Mutations in a nanobody designed against a Flavihumibacter thioredoxin domain-containing protein

Target, the thioredoxin domain-containing protein from Flavihumibacter: MKKLLFACILAGGLLPACDNSMKPRTSNSFEEMNQKNKLAGSALPSLQLVTIKNEAFDLASLKGKKVLVNLWASWCPPCLEEMPSLDRLYATMDTNKATIVLLNVDKDRKKGVEFALKNGIQSPVYFAEESLPSLFDVSGLPTSFIFNEKGELVDRLEGARDYNAPAYHEFFQ

Starting nanobody, numbered sequentially rather than by an antibody scheme: EVQLVESGGGLVQAGGSLRLSCVASGISINVGIMAWYRQPPGNERDWVATIARSDTNYADSVKGRFTVSRDNAKNTLYLQMNSLEPEDTATYYCWDSRSDIWGQGTLVTVSS

All structures and binding outcomes described here were predicted by computation, and none was measured.

Trial 1. The mutation V31→I was made in CDR1, where valine rested against the target's helical residue L39. Of the two, the starting design and the variant, the better predicted binder was the variant. I31 still met L39, and the binder's pose shifted. The extra methylene probably suited this nonpolar contact, although the shift may also have contributed. The variant became the template, meaning the best design so far, on which the next trial was built.

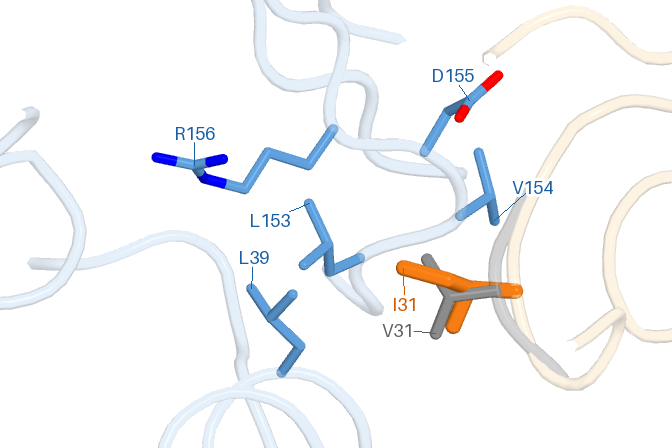
V31→I beside target L39 and L153 to R156, with the old side chain in gray, the new one in orange and the target's residues in blue. Only one of the repeated predictions is pictured each time, with dashes for its possible hydrogen bonds; the text follows the consensus of the predictions, so the two can differ.

Trial 2. N57→K replaced a CDR2 asparagine that lay against target E170 and hydrogen-bonded to its backbone. After this mutation, the binder was predicted to hold the target more tightly than the template did. K57 kept both interactions and added a hydrogen bond to the backbone of target Q173. The longer reach of lysine apparently outweighed its proximity to the like charge of target K66. K57 joined I31 in the template.

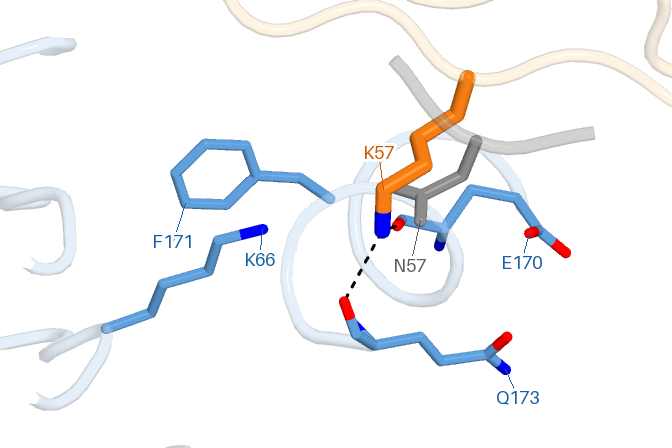
N57→K with target K66, E170, F171 and Q173.

Trial 3. I33→W/S97→T altered CDR1 and CDR3 together. I33 had packed against target D155, Y168 and F171, with a backbone hydrogen bond to D155. S97 had hydrogen-bonded to D155, bonded through its backbone to target R161, and touched Y168. The binder's predicted grip was greatly loosened, and the pair was discarded. No reliable bound arrangement emerged. Both replacements added bulk near D155 and Y168, so crowding was plausible, but neither could be blamed individually.

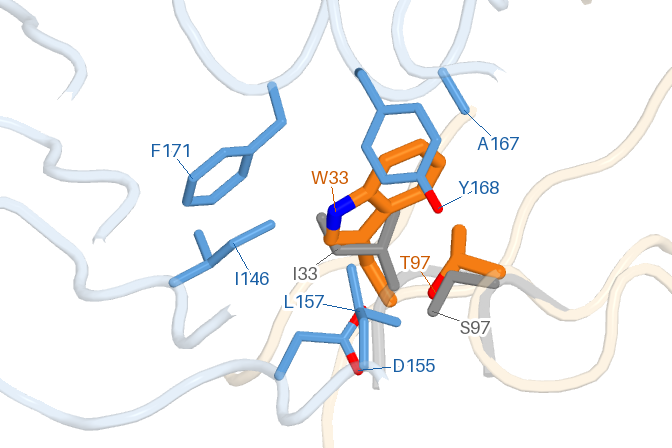
I33→W/S97→T laid onto the template's pose, near target I146, D155, L157, Y168 and F171.

Trial 4. S28→M/I33→R changed a CDR1 serine that only grazed target M33 and N37, along with the isoleucine lying against target D155, Y168 and F171. The variant showed far poorer predicted binding and was not kept. Its position on the target was uncertain. Arginine might have paired with D155, but placing a charge against the aromatic rings was probably costly. The effect of the binder's M28 could not be separated.

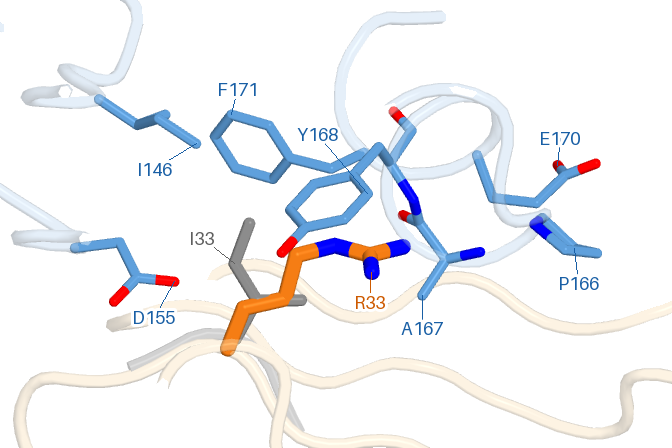
I33→R laid onto the template's pose, among target I146, D155, Y168, F171 and their neighbors.

Trial 5. In G32→H/S97→I, the CDR1 glycine had formed a backbone-to-backbone hydrogen bond with V154 on a target strand, while the serine had bonded to target D155 and R161. The variant was predicted to associate far less readily than the template, which stood. The model could not place it with confidence. Histidine added a ring where two backbones met, and isoleucine removed a hydroxyl beside a carboxylate; either could have been responsible.

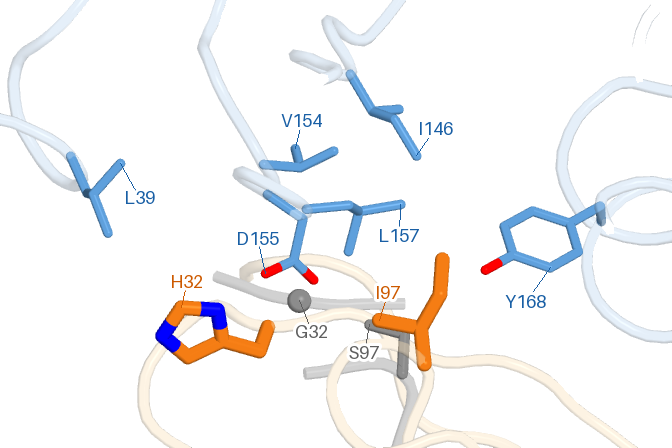
G32→H/S97→I with target L39, I146, V154, D155, L157 and Y168.

Trial 6. K57→G/S97→Q exchanged the lysine that reached the target backbone at E170 and Q173, and the serine that contacted target D155, R161 and Y168. The predictions made this a large setback, and it was dropped. No dependable complex was obtained. Glycine could not reproduce the reach of lysine, and glutamine, although polar, may have been too long for the serine's place. Their individual costs remained unknown.

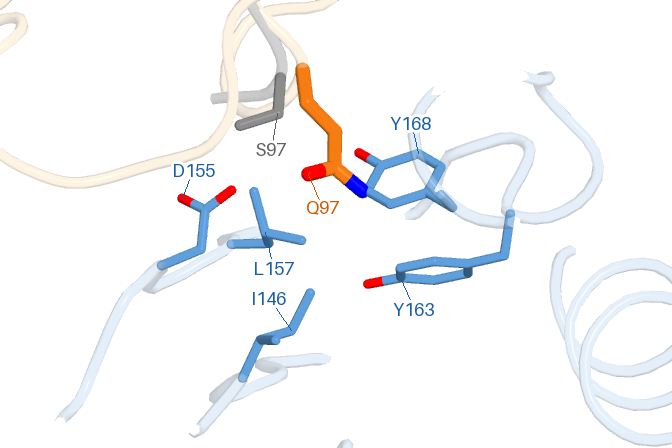
S97→Q laid onto the template's pose, near target I146, D155, L157, Y163 and Y168.

Trial 7. G32→I was a single mutation at the glycine whose backbone paired with target V154. Between template and variant, the better predicted binder was the template by a wide margin, and it was retained. The backbone bond survived, but its surroundings rearranged. Binder I31 and I33 picked up target V154 and I146, respectively, while binder N30 lost target N37. Binder R98 traded packing on target L157 for a salt bridge with D155. Making room for a side chain at position 32 seemed to disturb the fit more than the new contacts repaid.

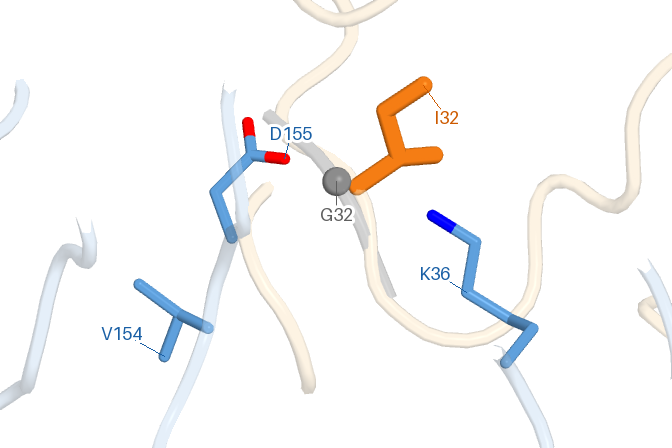
G32→I with target K36, V154 and D155.

Trial 8. T56→I changed a CDR2 threonine that had no consistent contact with the target. After the mutation, the binder was expected to hold on about as tightly as the template, which stayed in place. I56 likewise found no partner, presumably leaving its added hydrophobic surface unused. Packing of binder N30 on target N37 and of binder R98 on target L157 lapsed without evident penalty, suggesting that these contacts mattered little.

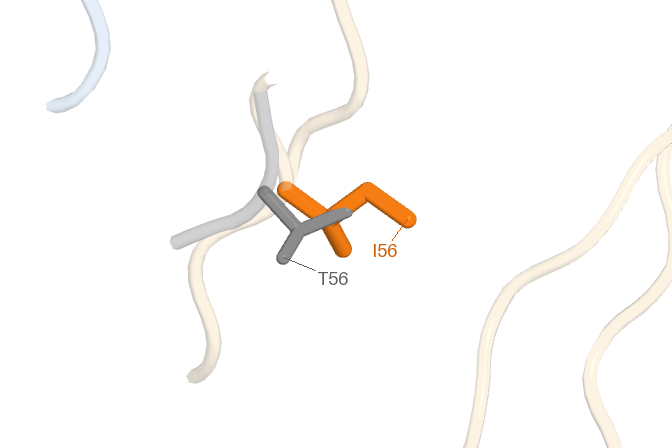
T56→I, with no target residue near enough to be drawn.

Trial 9. D55→Y/S97→W put aromatic rings in place of a CDR2 aspartate near the like-charged target E149 and the serine bonded to target D155. The computed grip was thereby loosened severely, and neither mutation was carried forward. The variant had no trustworthy pose. Any relief of repulsion at position 55 was evidently insufficient. Tryptophan was a likely misfit in the serine's space, although the tyrosine could also have done harm.

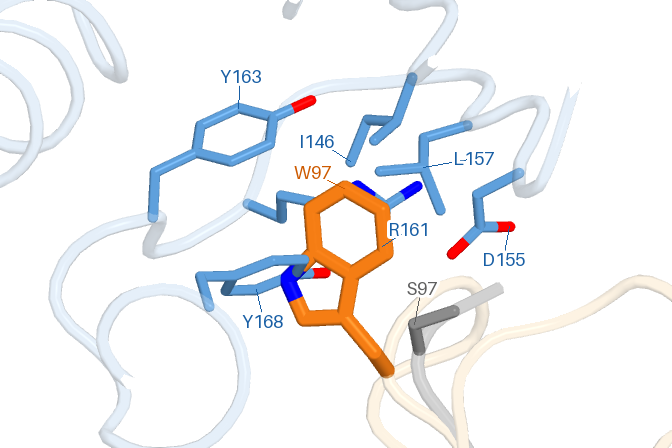
S97→W laid onto the template's pose, among target I146, D155, L157, R161, Y163 and Y168.

Trial 10. R53→W replaced a CDR2 arginine that hydrogen-bonded to the target backbone at A40 and L153 and lay against E152 and V154. The variant showed poorer predicted binding and was set aside. W53 packed against target K38 and V154 without those hydrogen bonds. In CDR1, binder I31 lost target L39 and binder N30 lost target N37. The rigid ring may have pushed the neighboring loop out of its preferred position.

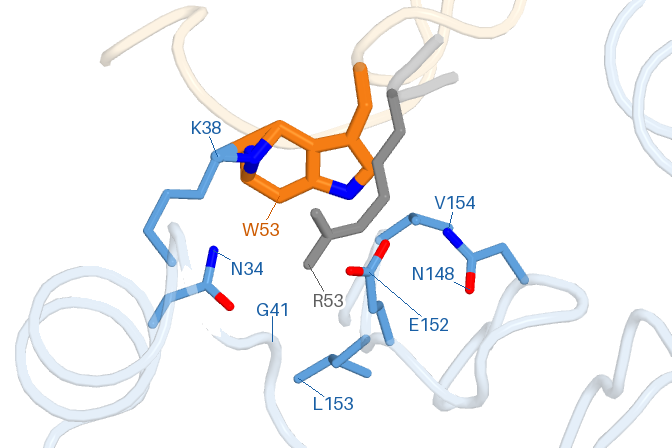
R53→W with target K38, G41, E152, L153 and V154.

Trial 11. G32→L returned to the glycine paired with target V154. In the model, this variant associated far less readily than the template, so glycine remained. The backbone bond again persisted. Binder I33 gained target I146 but lost Y168, binder I31 gained target K36, and binder N30 lost target N37. Leucine branches farther from the backbone than isoleucine, so their similar outcomes implicated bulk, or the loss of glycine's conformational freedom, more than branching.

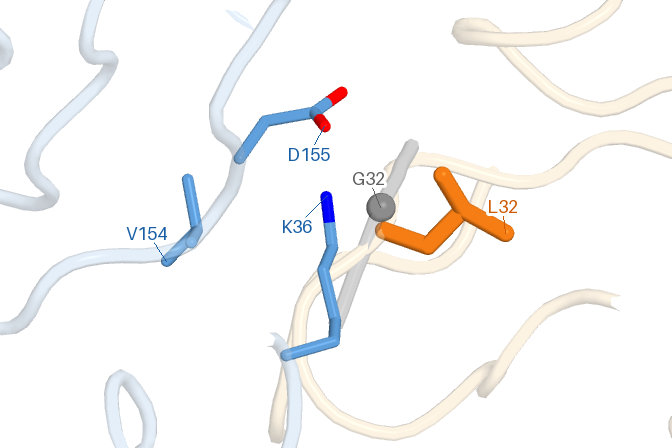
G32→L with target K36, V154 and D155.

Trial 12. D55→F removed the aspartate near target E149, this time with no accompanying mutation. It was a predicted setback and was not adopted. F55 packed on target E170 and F171, and binder K57 gained a salt bridge with E170. Binder R53 formed a salt bridge with target E152 but lost its hold on L153 and V154. These mixed changes did not clearly explain the result; removing an apparent charge conflict was not enough.

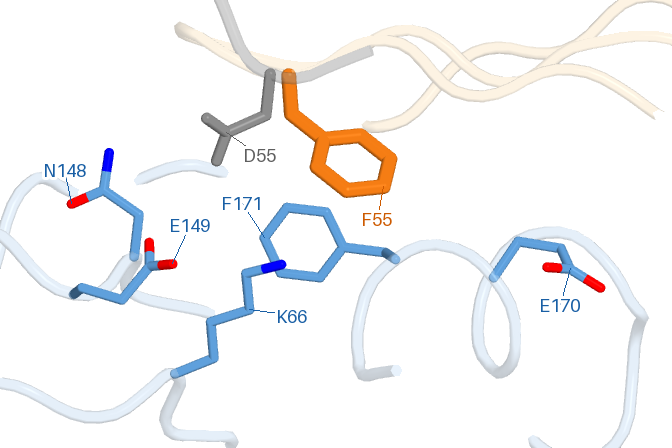
D55→F with target K66, N148, E149, E170 and F171.

Trial 13. S97→D changed only the serine that hydrogen-bonded to target D155 and R161 and touched Y168. Of the two designs, the template was by far the better predicted binder, and it was kept. D97 preserved the backbone bond to R161 and hydrogen-bonded to Y168, but it set a carboxylate beside that of D155. Binder I33 also lost its packing on D155, and framework W47 lost target P166. Exchanging a hydrogen bond for charge repulsion was the likely cause.

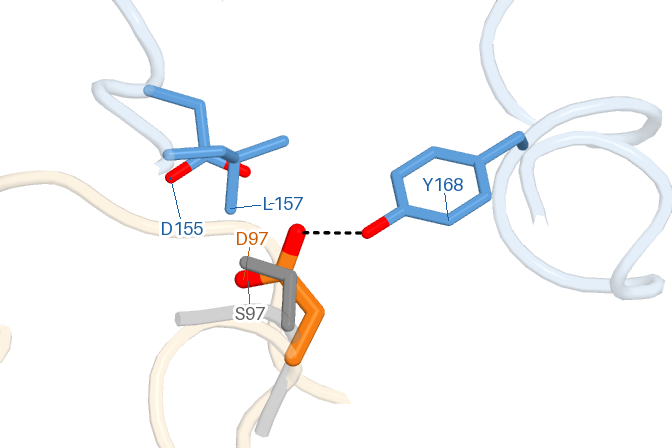
S97→D with target D155, L157 and Y168.

Trial 14. S28→T/G32→S modestly enlarged the serine that brushed target M33 and N37 and the glycine paired with target V154. Afterward the binder was predicted to hold on more loosely than the template, which was unchanged. T28 packed against target K36, whereas S32 only skimmed V154 and D155 and lacked the backbone bond. The mutations were not separated, but the result agreed with a preference for glycine at position 32.

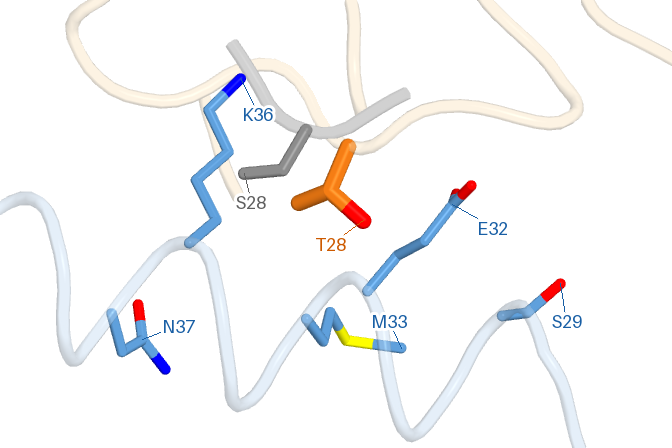
S28→T with target S29, E32, M33, K36 and N37.

Trial 15. A52→G/R53→G removed adjacent CDR2 side chains. A52 had touched target F171, and R53 had bonded to the target backbone at A40 and L153 while lying against E152 and V154. The binder's predicted grip was thereby tightened, and this variant became the template. The glycines made only slight contact, and binder K57 lost its bond to the backbone of target E170, but binder I33 gained packing on target V154. A smaller, more flexible CDR2 may have let CDR1 settle better. Neither glycine could be credited alone, but the arginine's bonds were evidently dispensable in this combination.

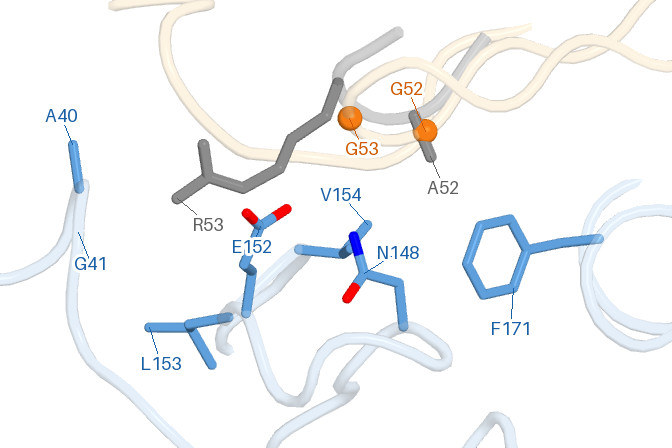
A52→G/R53→G with target A40, E152, L153, V154 and F171.

Trial 16. S97→D was made in the new template, where the serine still contacted target D155, R161 and Y168. The variant showed far poorer predicted binding and was rejected. D97 packed on target L157 and Y168 and hydrogen-bonded to Y168, but it again faced the charge of D155 and now lacked the backbone bond to R161. Binder I33 lost target V154. A large penalty in both templates supported repulsion from D155 as the cause.

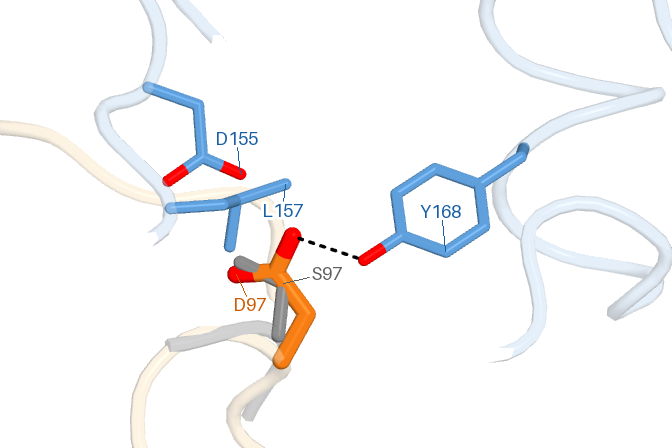
S97→D in the template carrying G52 and G53, with target D155, L157 and Y168.

The best design overall came from trial 15 and carried V31→I/A52→G/R53→G/N57→K. It was predicted to bind far better than the starting nanobody, with a confidently modelled interface.

Final sequence: EVQLVESGGGLVQAGGSLRLSCVASGISINIGIMAWYRQPPGNERDWVATIGGSDTKYADSVKGRFTVSRDNAKNTLYLQMNSLEPEDTATYYCWDSRSDIWGQGTLVTVSS

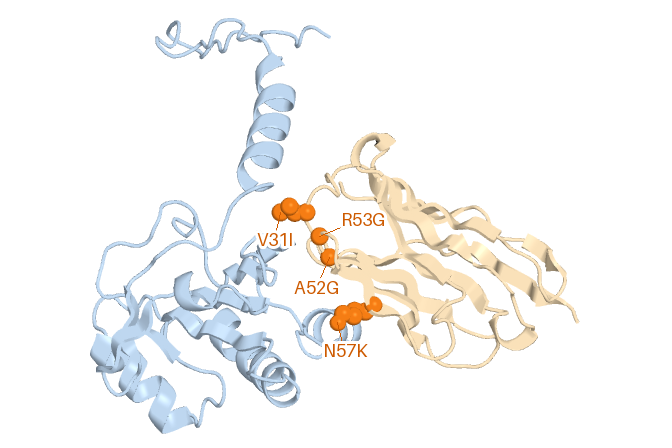
The final complex, with the target in pale blue, the binder in pale orange and side chains that differ from the start as orange spheres.

The predictions favored a close fit against the target strand at V154 and D155 and the helix bearing Y168 and F171. Binder position 32 was best left as glycine, its backbone paired with V154. Isoleucine at 33 spanned strand and helix, although its replacements were tested only in pairs. Position 97 favored serine, a small, neutral hydrogen-bond donor for D155. Binder Y37, W47 and W95, never varied, supplied aromatic packing along the same helix between P166 and E170.

Around this center, the predictions favored isoleucine at binder position 31 against target L39 and A40, lysine at 57 reaching the target backbone at Q173, and glycines together at 52 and 53. Aspartate at 55, which formed a salt bridge with target K66 in the final model, was preferred to phenylalanine. They disfavored a side chain at 32, aromatic bulk at 53 or 55, and a negative charge at 97; every pair that enlarged residue 97 also fared badly.